# Antibody substitutions against a Methanobacterium repeat domain

The target is a bacterial repeat domain-containing protein from Methanobacterium.

Target sequence (residues cited without a prefix): MTCQVRIHAGDNGSVSPQGEFEVEQSSHVYILAEPEPGYQVEMWYINGNQLYGGTKQFRVTAINNELEIRVTFSRTQ

Starting antibody Fv (heavy chain H:, light chain L:, each numbered sequentially): VH: QVQLQQSGPGLVKPSQTLSLTCAISGDSDSGGIKIRNWIRQSPSRGLEWLGRIYYEIEGLNDYALSVKSRITINPDTSKNQFSLQLNSVTPEDTAVYYCAREERSEESESSIWGQGTLVTVSS VL: DIQMTQSPSSLSASVGDRVTITCRASQTVSHLLAWYQQKPGKAPKLLIYAASNLQSGVPSRFSGSGSGTDFTLTISSLQPEDFATYYCQQNYSGYTFGQGTKVEIK

Predicted complex (target, then binder):
């Protein structure tokens, strides 16, 4: 079984990996956000749901049929 | 039907580690965000959230300030389980401990709790 | 931490009464507030999430309202099975619970 993965960053930073791809279910996906200078991670969203926490990186296990990840950035001030 | 079954010792000596396990059965995939919580309840403090993890996500653990230095919550995805470890316990940690399965999707939220485990901390 | 204060701490009511319980947060929690029901010896049960959304299987006599710092749980016509303790919980920043409101039979 596979999981459809979509990972995208908002303005003022990047995320790795980015784009659309498939992984086998139970696979690990390592996510790293890279804010532009003067910016920080504002918010992570998985399948449209806001996560509690603003770390730059985490590992997600693909246990569903779909995994959509979005990150936003804000100024550090 | 989703059911949460708690296990672990009900008596712990001061300065030792409280360890509990929560096993989830009957779970169905809704496609939502899967959050796993530990909460405790005592007459003096009422309901007190201890922390959460995201079941399929490592690195976003969030713990209550009151226990942050002593608590660890870990998933065991191969067994559909998650655990609580609370180090260096005192009698103030005596409570009924609950695990909770929280799931969020675009249109809904659910929160299902285990049966509760009375943990007494005494010599 | 965000403090949640419920009012009243307890109340006595009769079957058929309209019951109103309030919850106040020490700072805004937007709409991220849940209501739980707990009966003796049982785990809490989710009634309402996101201030006003009724959980599946919960009777329509339960309703919730409010946003920001002030929230209300209403039971429009109290039934015998509604005698319990009710808790609010914010999930805006960490989770914190109110101290509870015990609804007793008059």
């Amino acid at each position: 079984m596979t999981c459809q993965v979509r990972i995208h960053a908002g303005d003022n930073g990047s995320v790795s990996p980015q784009g659309e791809f498939e992984v086998e279910q139970s696979s690990h996906v390592y996510i790293l956000a890279e804010p532009e200078p003067g910016y920080q991670v504002e918010m992570w969203y998985i399948n449209g749901n806001q996560l509690y926490g603003g770390t730059k990186q985490f590992r997600v296990t693909a246990i569903n049929n779909e995994l959509e990840i979005r990150v936003t950035f804000s100024r550090t001030q | 039907q989703v059911q949460l079954q708690q296990s672990g010792p009900g008596l712990v000596k001061p300065s030792q580690t409280l360890s509990l396990t929560c096993a989830i059965s009957g779970d169905s995939d809704s496609g939502g965000i899967k959050i796993r919580n530990w909460i405790r309840q005592s007459p003096s403090r009422g309901l007190e959230w201890l922390g959460r993890i995201y079941y399929e996500i490592e690195g976003l653990n969030d713990y209550a300030l009151s226990v942050k230095s002593r608590i660890t919550i870990n998933p065991d995805t191969s067994k559909n389980q998650f655990s609580l470890q609370l180090n260096s316990v005192t009698p103030e940690d005596t409570a009924v401990y609950y695990c909770a399965r929280e799931e969020r999707s675009e249109e809904s939220e659910s929160s299902i709790w285990g049966q509760g485990t009375l943990v007494t901390v005494s010599s | 931490d965000i403090q949640m204060t419920q009012s009243p701490s307890s109340l006595s009511a009769s079957v058929g009464d309209r019951v109103t319980i309030t919850c106040r947060a020490s700072q805004t929690v937007s709409h991220l507030l849940a209501w739980y029901q707990q009966k003796p010896g049982k785990a809490p049960k989710l009634l309402i999430y996101a201030a006003s959304n009724l959980q599946s299987g919960v009777p329509s006599r339960f309703s919730g309202s409010g946003s920001g710092t002030d929230f209300t749980l209403t039971i429009s016509s109290l039934q015998p099975e509604d005698f319990a303790t009710y808790y609010c919980q914010q999930n805006y920043s960490g989770y914190t619970f109110g101290q509870g409101t015990k609804v007793e039979i008059k």

The structures and binding effects described here, however plausible, are computed predictions and not measurements.

## H:E56->T and H:G59->T

Is this mutant a weaker or stronger partner for the target than the starting design?

Prediction: Weaker, it appears. In CDR-H2, H:E56 pairs backbones with T61 and rests against I63, while H:G59 grazes T55 and F58. Branched threonines may strain this loop, but the mutant has no reliable pose to show it. The starting design remains the incumbent.

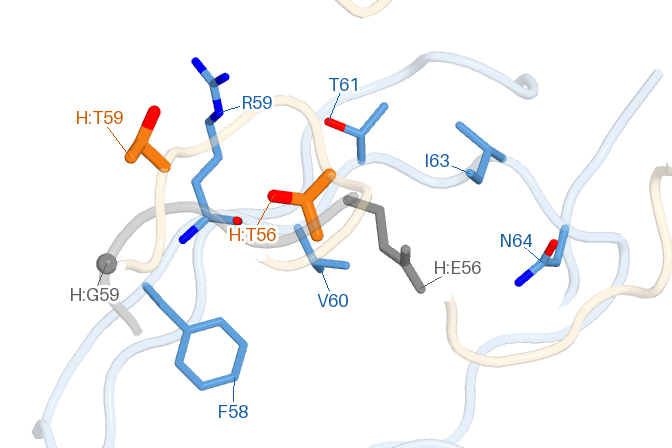
H:E56->T and H:G59->T overlaid on the earlier pose near F58, T61 and I63, with old side chains gray, new ones orange and target residues blue. The close-ups each come from a single predicted structure, whose polar contacts are dashed; the discussion ignores those that don't recur across predictions.

## H:L60->K and L:Y95->F

Hypothetically, would these substitutions make the antibody worse or better at binding?

Prediction: Worse, so both are dropped. H:L60 lies against T55 and F58, and L:Y95 in CDR-L3 against Y52. Charge beside F58 or the missing tyrosine hydroxyl could be responsible; the new contacts are uncertain.

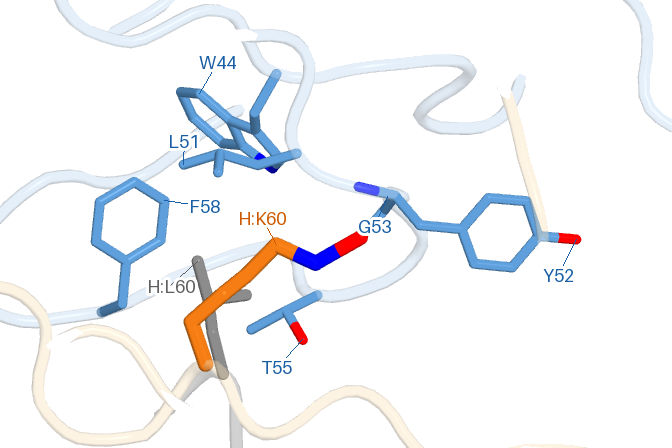
H:L60->K with target L51, T55 and F58.

## H:I57->W and L:Y95->R

Would this mutant be a stronger or weaker candidate for binding?

Prediction: Weaker, it seems, and the incumbent stays. Tryptophan may be too bulky for the place H:I57 fills against F58 and V60, and arginine removes an aromatic neighbor of Y52. No dependable pose tests either idea.

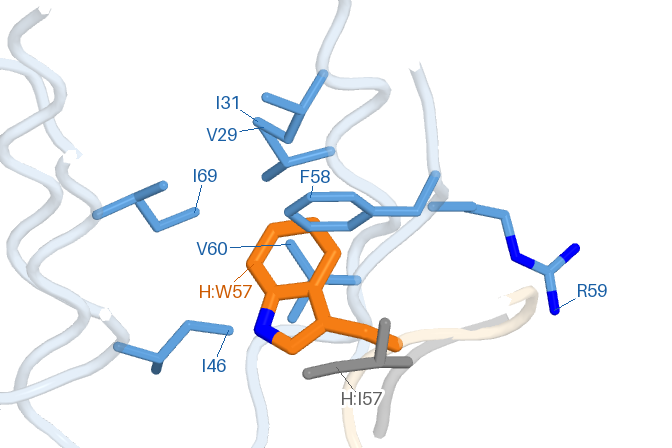
H:I57->W overlaid on the earlier pose near F58 and V60.

## H:L60->N and L:Y95->R

Do these substitutions leave binding affinity intact?

Prediction: No, affinity drops, and neither is kept. The pose is unresolved. Like lysine, asparagine puts a polar group where leucine meets F58, which may be unfavorable, but both mutants also alter L:Y95.

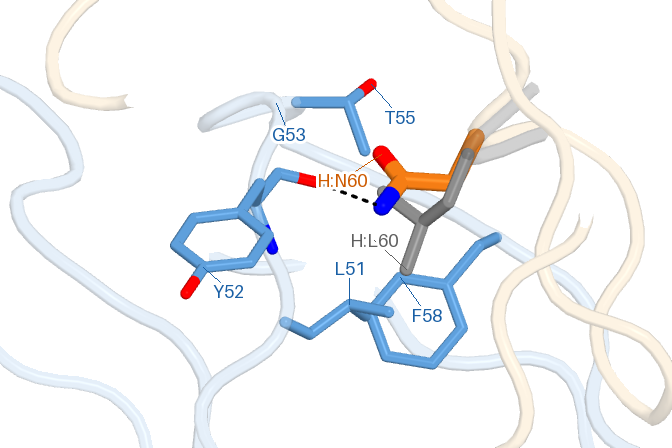
H:L60->N with target L51, T55 and F58.

## H:G31->W and H:E58->M

Is this mutant a weaker or stronger partner for the target?

Prediction: Weaker, it appears, so the incumbent holds. Methionine cannot reproduce the salt bridge from H:E58 to R59, and tryptophan adds bulk where H:G31 in CDR-H1 skims N64. Either could matter, and the mutant cannot be placed reliably.

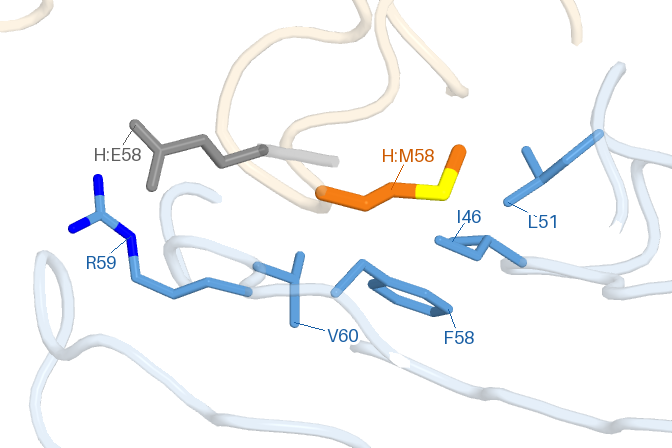
H:E58->M overlaid on the earlier pose near F58, R59 and V60.

## H:I33->V and H:R104->E

Hypothetically, would this pair make binding worse or better?

Prediction: Worse, and the pair is discarded. Valine shortens the side chain that meets I46, N49 and L51. Glutamate reverses the charge of H:R104 in CDR-H3, which lies against Y52 and hydrogen-bonds to it. Both contacts may suffer, though the new arrangement is unclear.

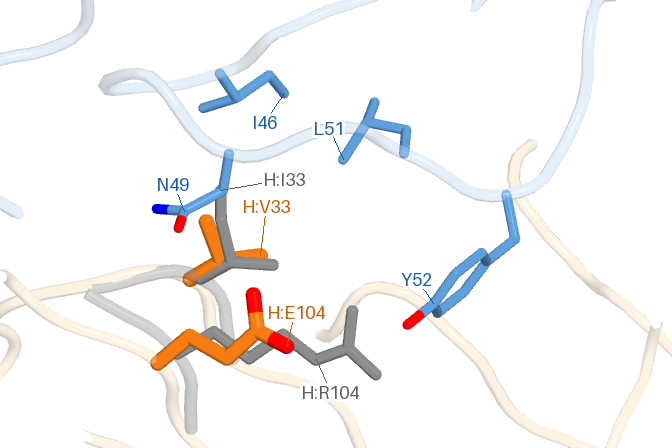
H:I33->V and H:R104->E overlaid on the earlier pose near I46, N49, L51 and Y52.

## H:I57->N and H:R104->Q

Would this mutant be a stronger or weaker candidate?

Prediction: Weaker, it seems; the incumbent is unchanged. Asparagine is a poor chemical match for hydrophobic F58 and V60, and glutamine has less reach toward Y52 than arginine. With no trustworthy pose, these remain inferences.

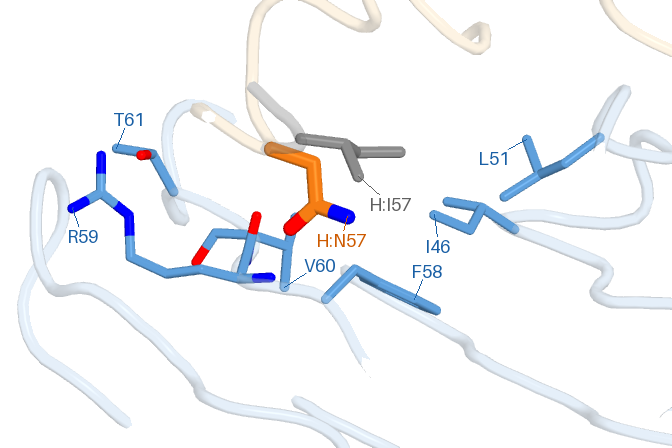
H:I57->N overlaid on the earlier pose near F58 and V60.

## H:Y55->D and H:S105->N

Do these substitutions preserve affinity?

Prediction: No, affinity falls, and both are set aside. H:Y55 has no lasting target contact here, and H:S105 only brushes N49. Those contacts do not explain the loss, and the mutant's pose is uncertain.

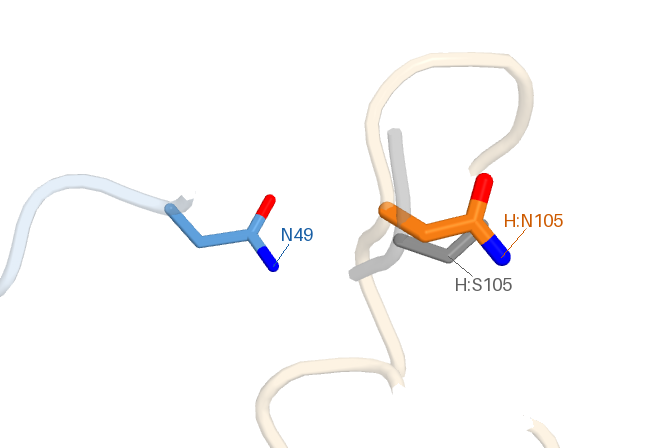
H:S105->N overlaid on the earlier pose near N49.

## H:D29->L and H:R52->P

Is this mutant a weaker or stronger partner?

Prediction: Apparently neither, so the incumbent stays. Position H:29 remains free of steady contact, and proline meets Y52 as arginine does. The pose shifts: H:R104 pairs backbones with Q50, while H:E106 meets Y45 and forms a salt bridge with R70. These gains may offset H:I33 leaving N49 and H:Y54 losing its hydrogen bond to the Y52 backbone.

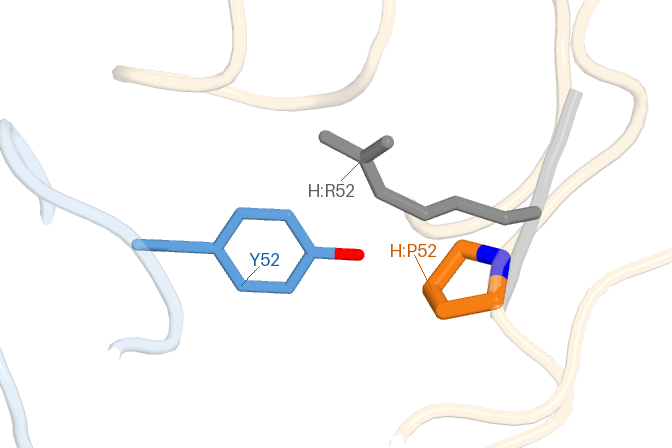
H:R52->P with target Y52.

## H:E56->I

Hypothetically, would this substitution make binding worse or better?

Prediction: Neither, and it is not adopted. Glutamate hydrogen-bonds to T61 through its backbone, so its acidic group may be dispensable. Whether isoleucine keeps that bond or the I63 contact is unknown, because its pose is unreliable.

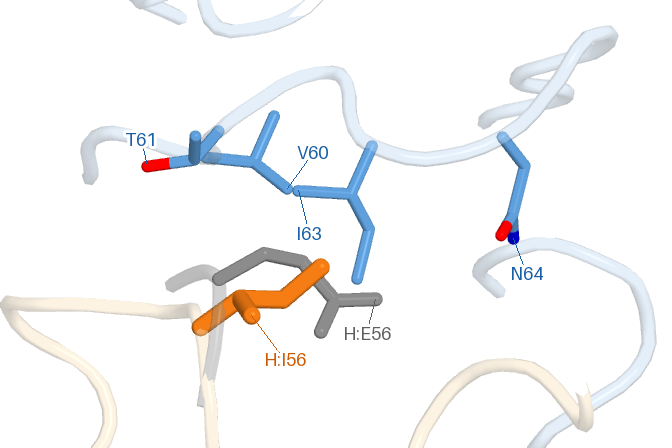
H:E56->I with target T61 and I63.

## H:E56->K and L:L32->I

Would this mutant be a stronger or weaker candidate?

Prediction: Much stronger, it seems, and it becomes the incumbent. H:K56 keeps the T61 backbone bond and the I63 contact, and now also lies against T61, perhaps helped by its long aliphatic stem. Framework residue H:D62 reaches Y52, while H:E58 loses its close packing with R59 but retains the salt bridge.

Neither residue at L:32 in CDR-L1 contacts the target steadily. Lysine is thus the more obvious explanation, but its effect is not isolated.

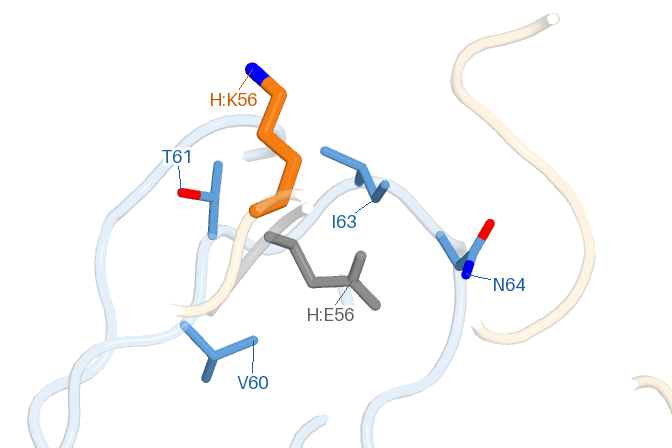
H:E56->K with target T61 and I63.

## L:Y92->G

Does this substitution leave affinity intact?

Prediction: No, affinity actually increases, making this the new incumbent. The backbone of L:Y92 hydrogen-bonds to Y52 in the preceding design, whereas glycine only grazes it. L:S93 now settles against Y52, and H:D62 loses that contact. Less bulk or more flexibility may let CDR-L3 fit better, though the contacts alone do not explain the gain.

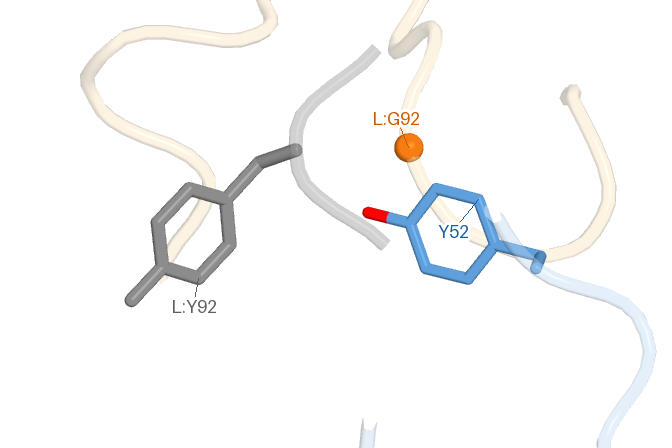
L:Y92->G with target Y52.

## H:S30->A and L:S93->H

Is this mutant a weaker or stronger partner?

Prediction: Stronger, it appears, and both substitutions carry forward. The backbone hydrogen bond to N64 passes from H:S30 to H:G31, with alanine only just reaching N64. H:D29 gains contact with I63 and H:D62 returns to Y52, while H:I33 leaves L51. Histidine lies against Y52 as serine does. The pattern suggests a favorable reseating of CDR-H1, but this mutant cannot apportion credit.

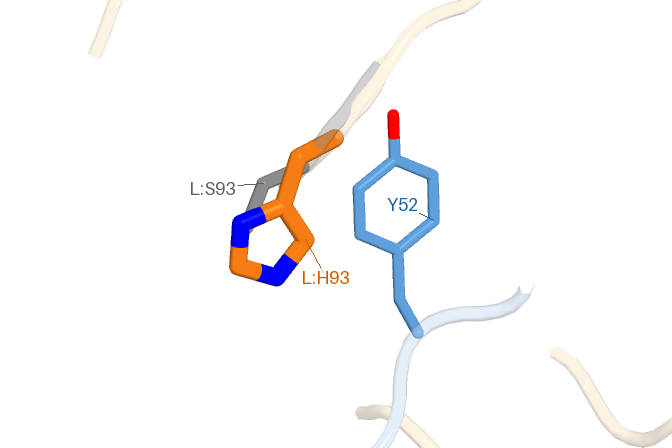
L:S93->H with target Y52.

## H:G59->R

Hypothetically, would this substitution make binding worse or better?

Prediction: Far worse, so glycine stays. H:G59 sits close to T55, Q57 and F58, whereas arginine skims T61 and I63 in a shifted pose. The H:D29 contact with I63, the H:G31 bond to N64 and the H:D62 contact with G53 all disappear. This position probably needs glycine's small size or backbone freedom, consistent with the earlier threonine mutant.

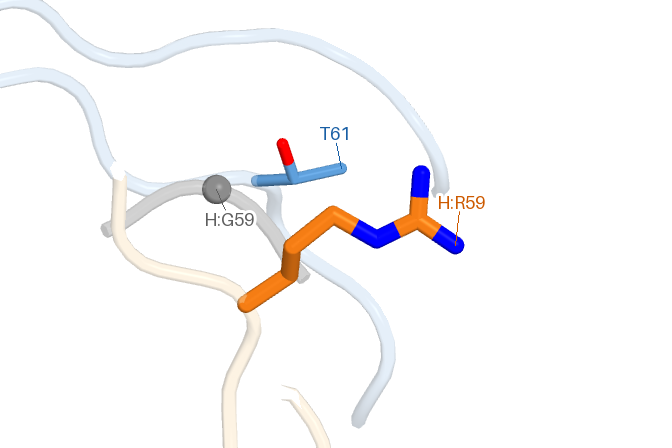
H:G59->R near target T61, with the old binder overlaid on the new pose.

## L:H93->S

Would this mutant be a stronger or weaker candidate?

Prediction: Neither; it seems equivalent, and the incumbent keeps histidine. Both side chains rest against Y52, so the ring apparently adds little. Because this reversal retains H:S30->A, it points to alanine as the main source of that pair's gain.

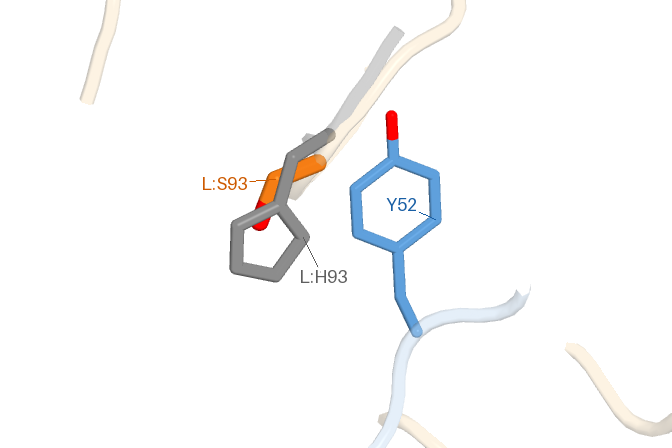
L:H93->S with target Y52.

## H:Y55->W

Does this substitution leave affinity intact?

Prediction: No, affinity drops, and tyrosine is retained. In the incumbent, H:Y55 lies against I63. Tryptophan makes no steady target contact, and H:D62 loses Y52. Since the aspartate mutant also fares worse, tyrosine's particular shape may support the loop as well as meet I63.

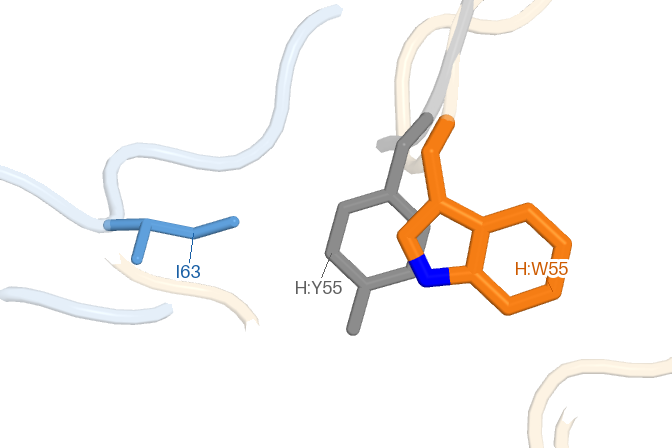
H:Y55->W with target I63.

## H:Y54->F

Is this mutant a weaker or stronger partner?

Prediction: Much weaker, it appears, so the incumbent stands. Phenylalanine keeps the L51 contact but lacks the hydroxyl that bonds to the Y52 backbone. H:R52 trades its packing against Y52 for a hydrogen bond to that backbone, and H:D62 leaves Y52 and G53. The hydroxyl probably anchors this loop in the incumbent's pose, although the shifted H:D29->L, H:R52->P mutant manages without that bond.

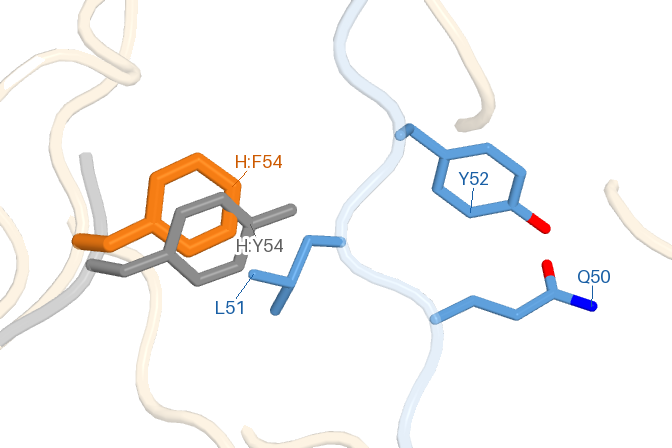
H:Y54->F with target Q50, L51 and Y52.

## H:E58->R and L:G92->Y

Hypothetically, would this pair make binding worse or better?

Prediction: Far worse, and neither is kept. H:E58 holds R59 by a backbone hydrogen bond and a salt bridge. Arginine makes the same kinds of bond with E22 instead, in a different pose where L:Y92 has no steady contact. Repulsion from R59 is a plausible cause, but the mutant also undoes the favorable L:Y92->G.

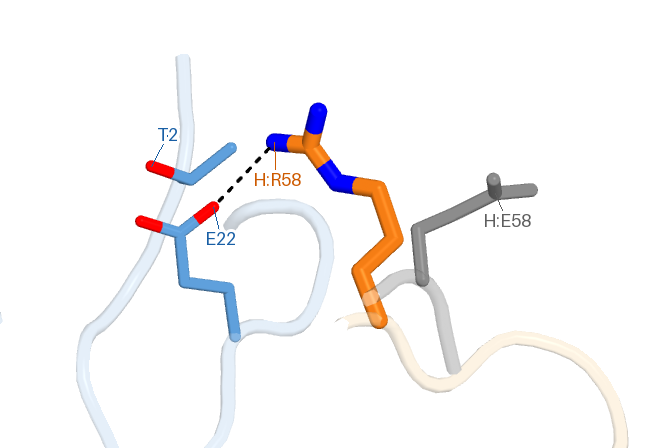
H:E58->R near target T2 and E22, with the old binder overlaid on the new pose.

## What the predictions favor

The best design carries H:S30->A, H:E56->K, L:L32->I, L:Y92->G and L:S93->H. It is predicted to bind far better than the starting design, with a confidently modelled interface.

Final sequences: VH: QVQLQQSGPGLVKPSQTLSLTCAISGDSDAGGIKIRNWIRQSPSRGLEWLGRIYYKIEGLNDYALSVKSRITINPDTSKNQFSLQLNSVTPEDTAVYYCAREERSEESESSIWGQGTLVTVSS VL: DIQMTQSPSSLSASVGDRVTITCRASQTVSHILAWYQQKPGKAPKLLIYAASNLQSGVPSRFSGSGSGTDFTLTISSLQPEDFATYYCQQNGHGYTFGQGTKVEIK

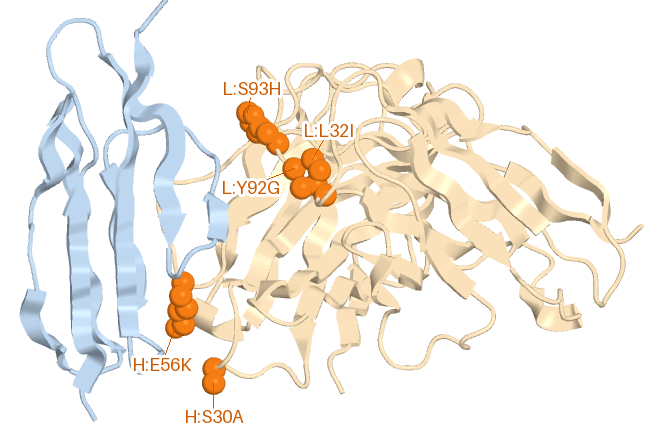
The final complex, with the target pale blue, the binder pale orange and side chains differing from the start as orange spheres.

The modelled interface centers on CDR-H2, where H:K56 and H:E58 pair backbones with T61 and R59 on a target strand. The predictions favor lysine at H:56, as tested alongside L:L32->I, and an acidic H:58 opposite R59. They also favor medium-sized hydrophobic side chains: H:I57 against F58 and V60, H:L60 against L51, T55 and F58, and H:I33 against I46 and N49. Evidence for these comes only from paired substitutions.

At the Y52 loop, the predictions favor tyrosine at H:54 for both its ring and its hydroxyl, with glycine at L:92. H:R52, H:D62 and L:H93 also surround Y52, though serine serves about equally at L:93. Near I63 and N64, they favor tyrosine at H:55 and alanine at H:30, with H:D29 meeting I63 and the H:G31 backbone bonding to N64.

The clearest changes to avoid are removing the H:Y54 hydroxyl, enlarging H:G59 and replacing H:Y55 with tryptophan. Less certainly, the predictions disfavor positive charge facing R59 and polar or oversized side chains against F58 and V60.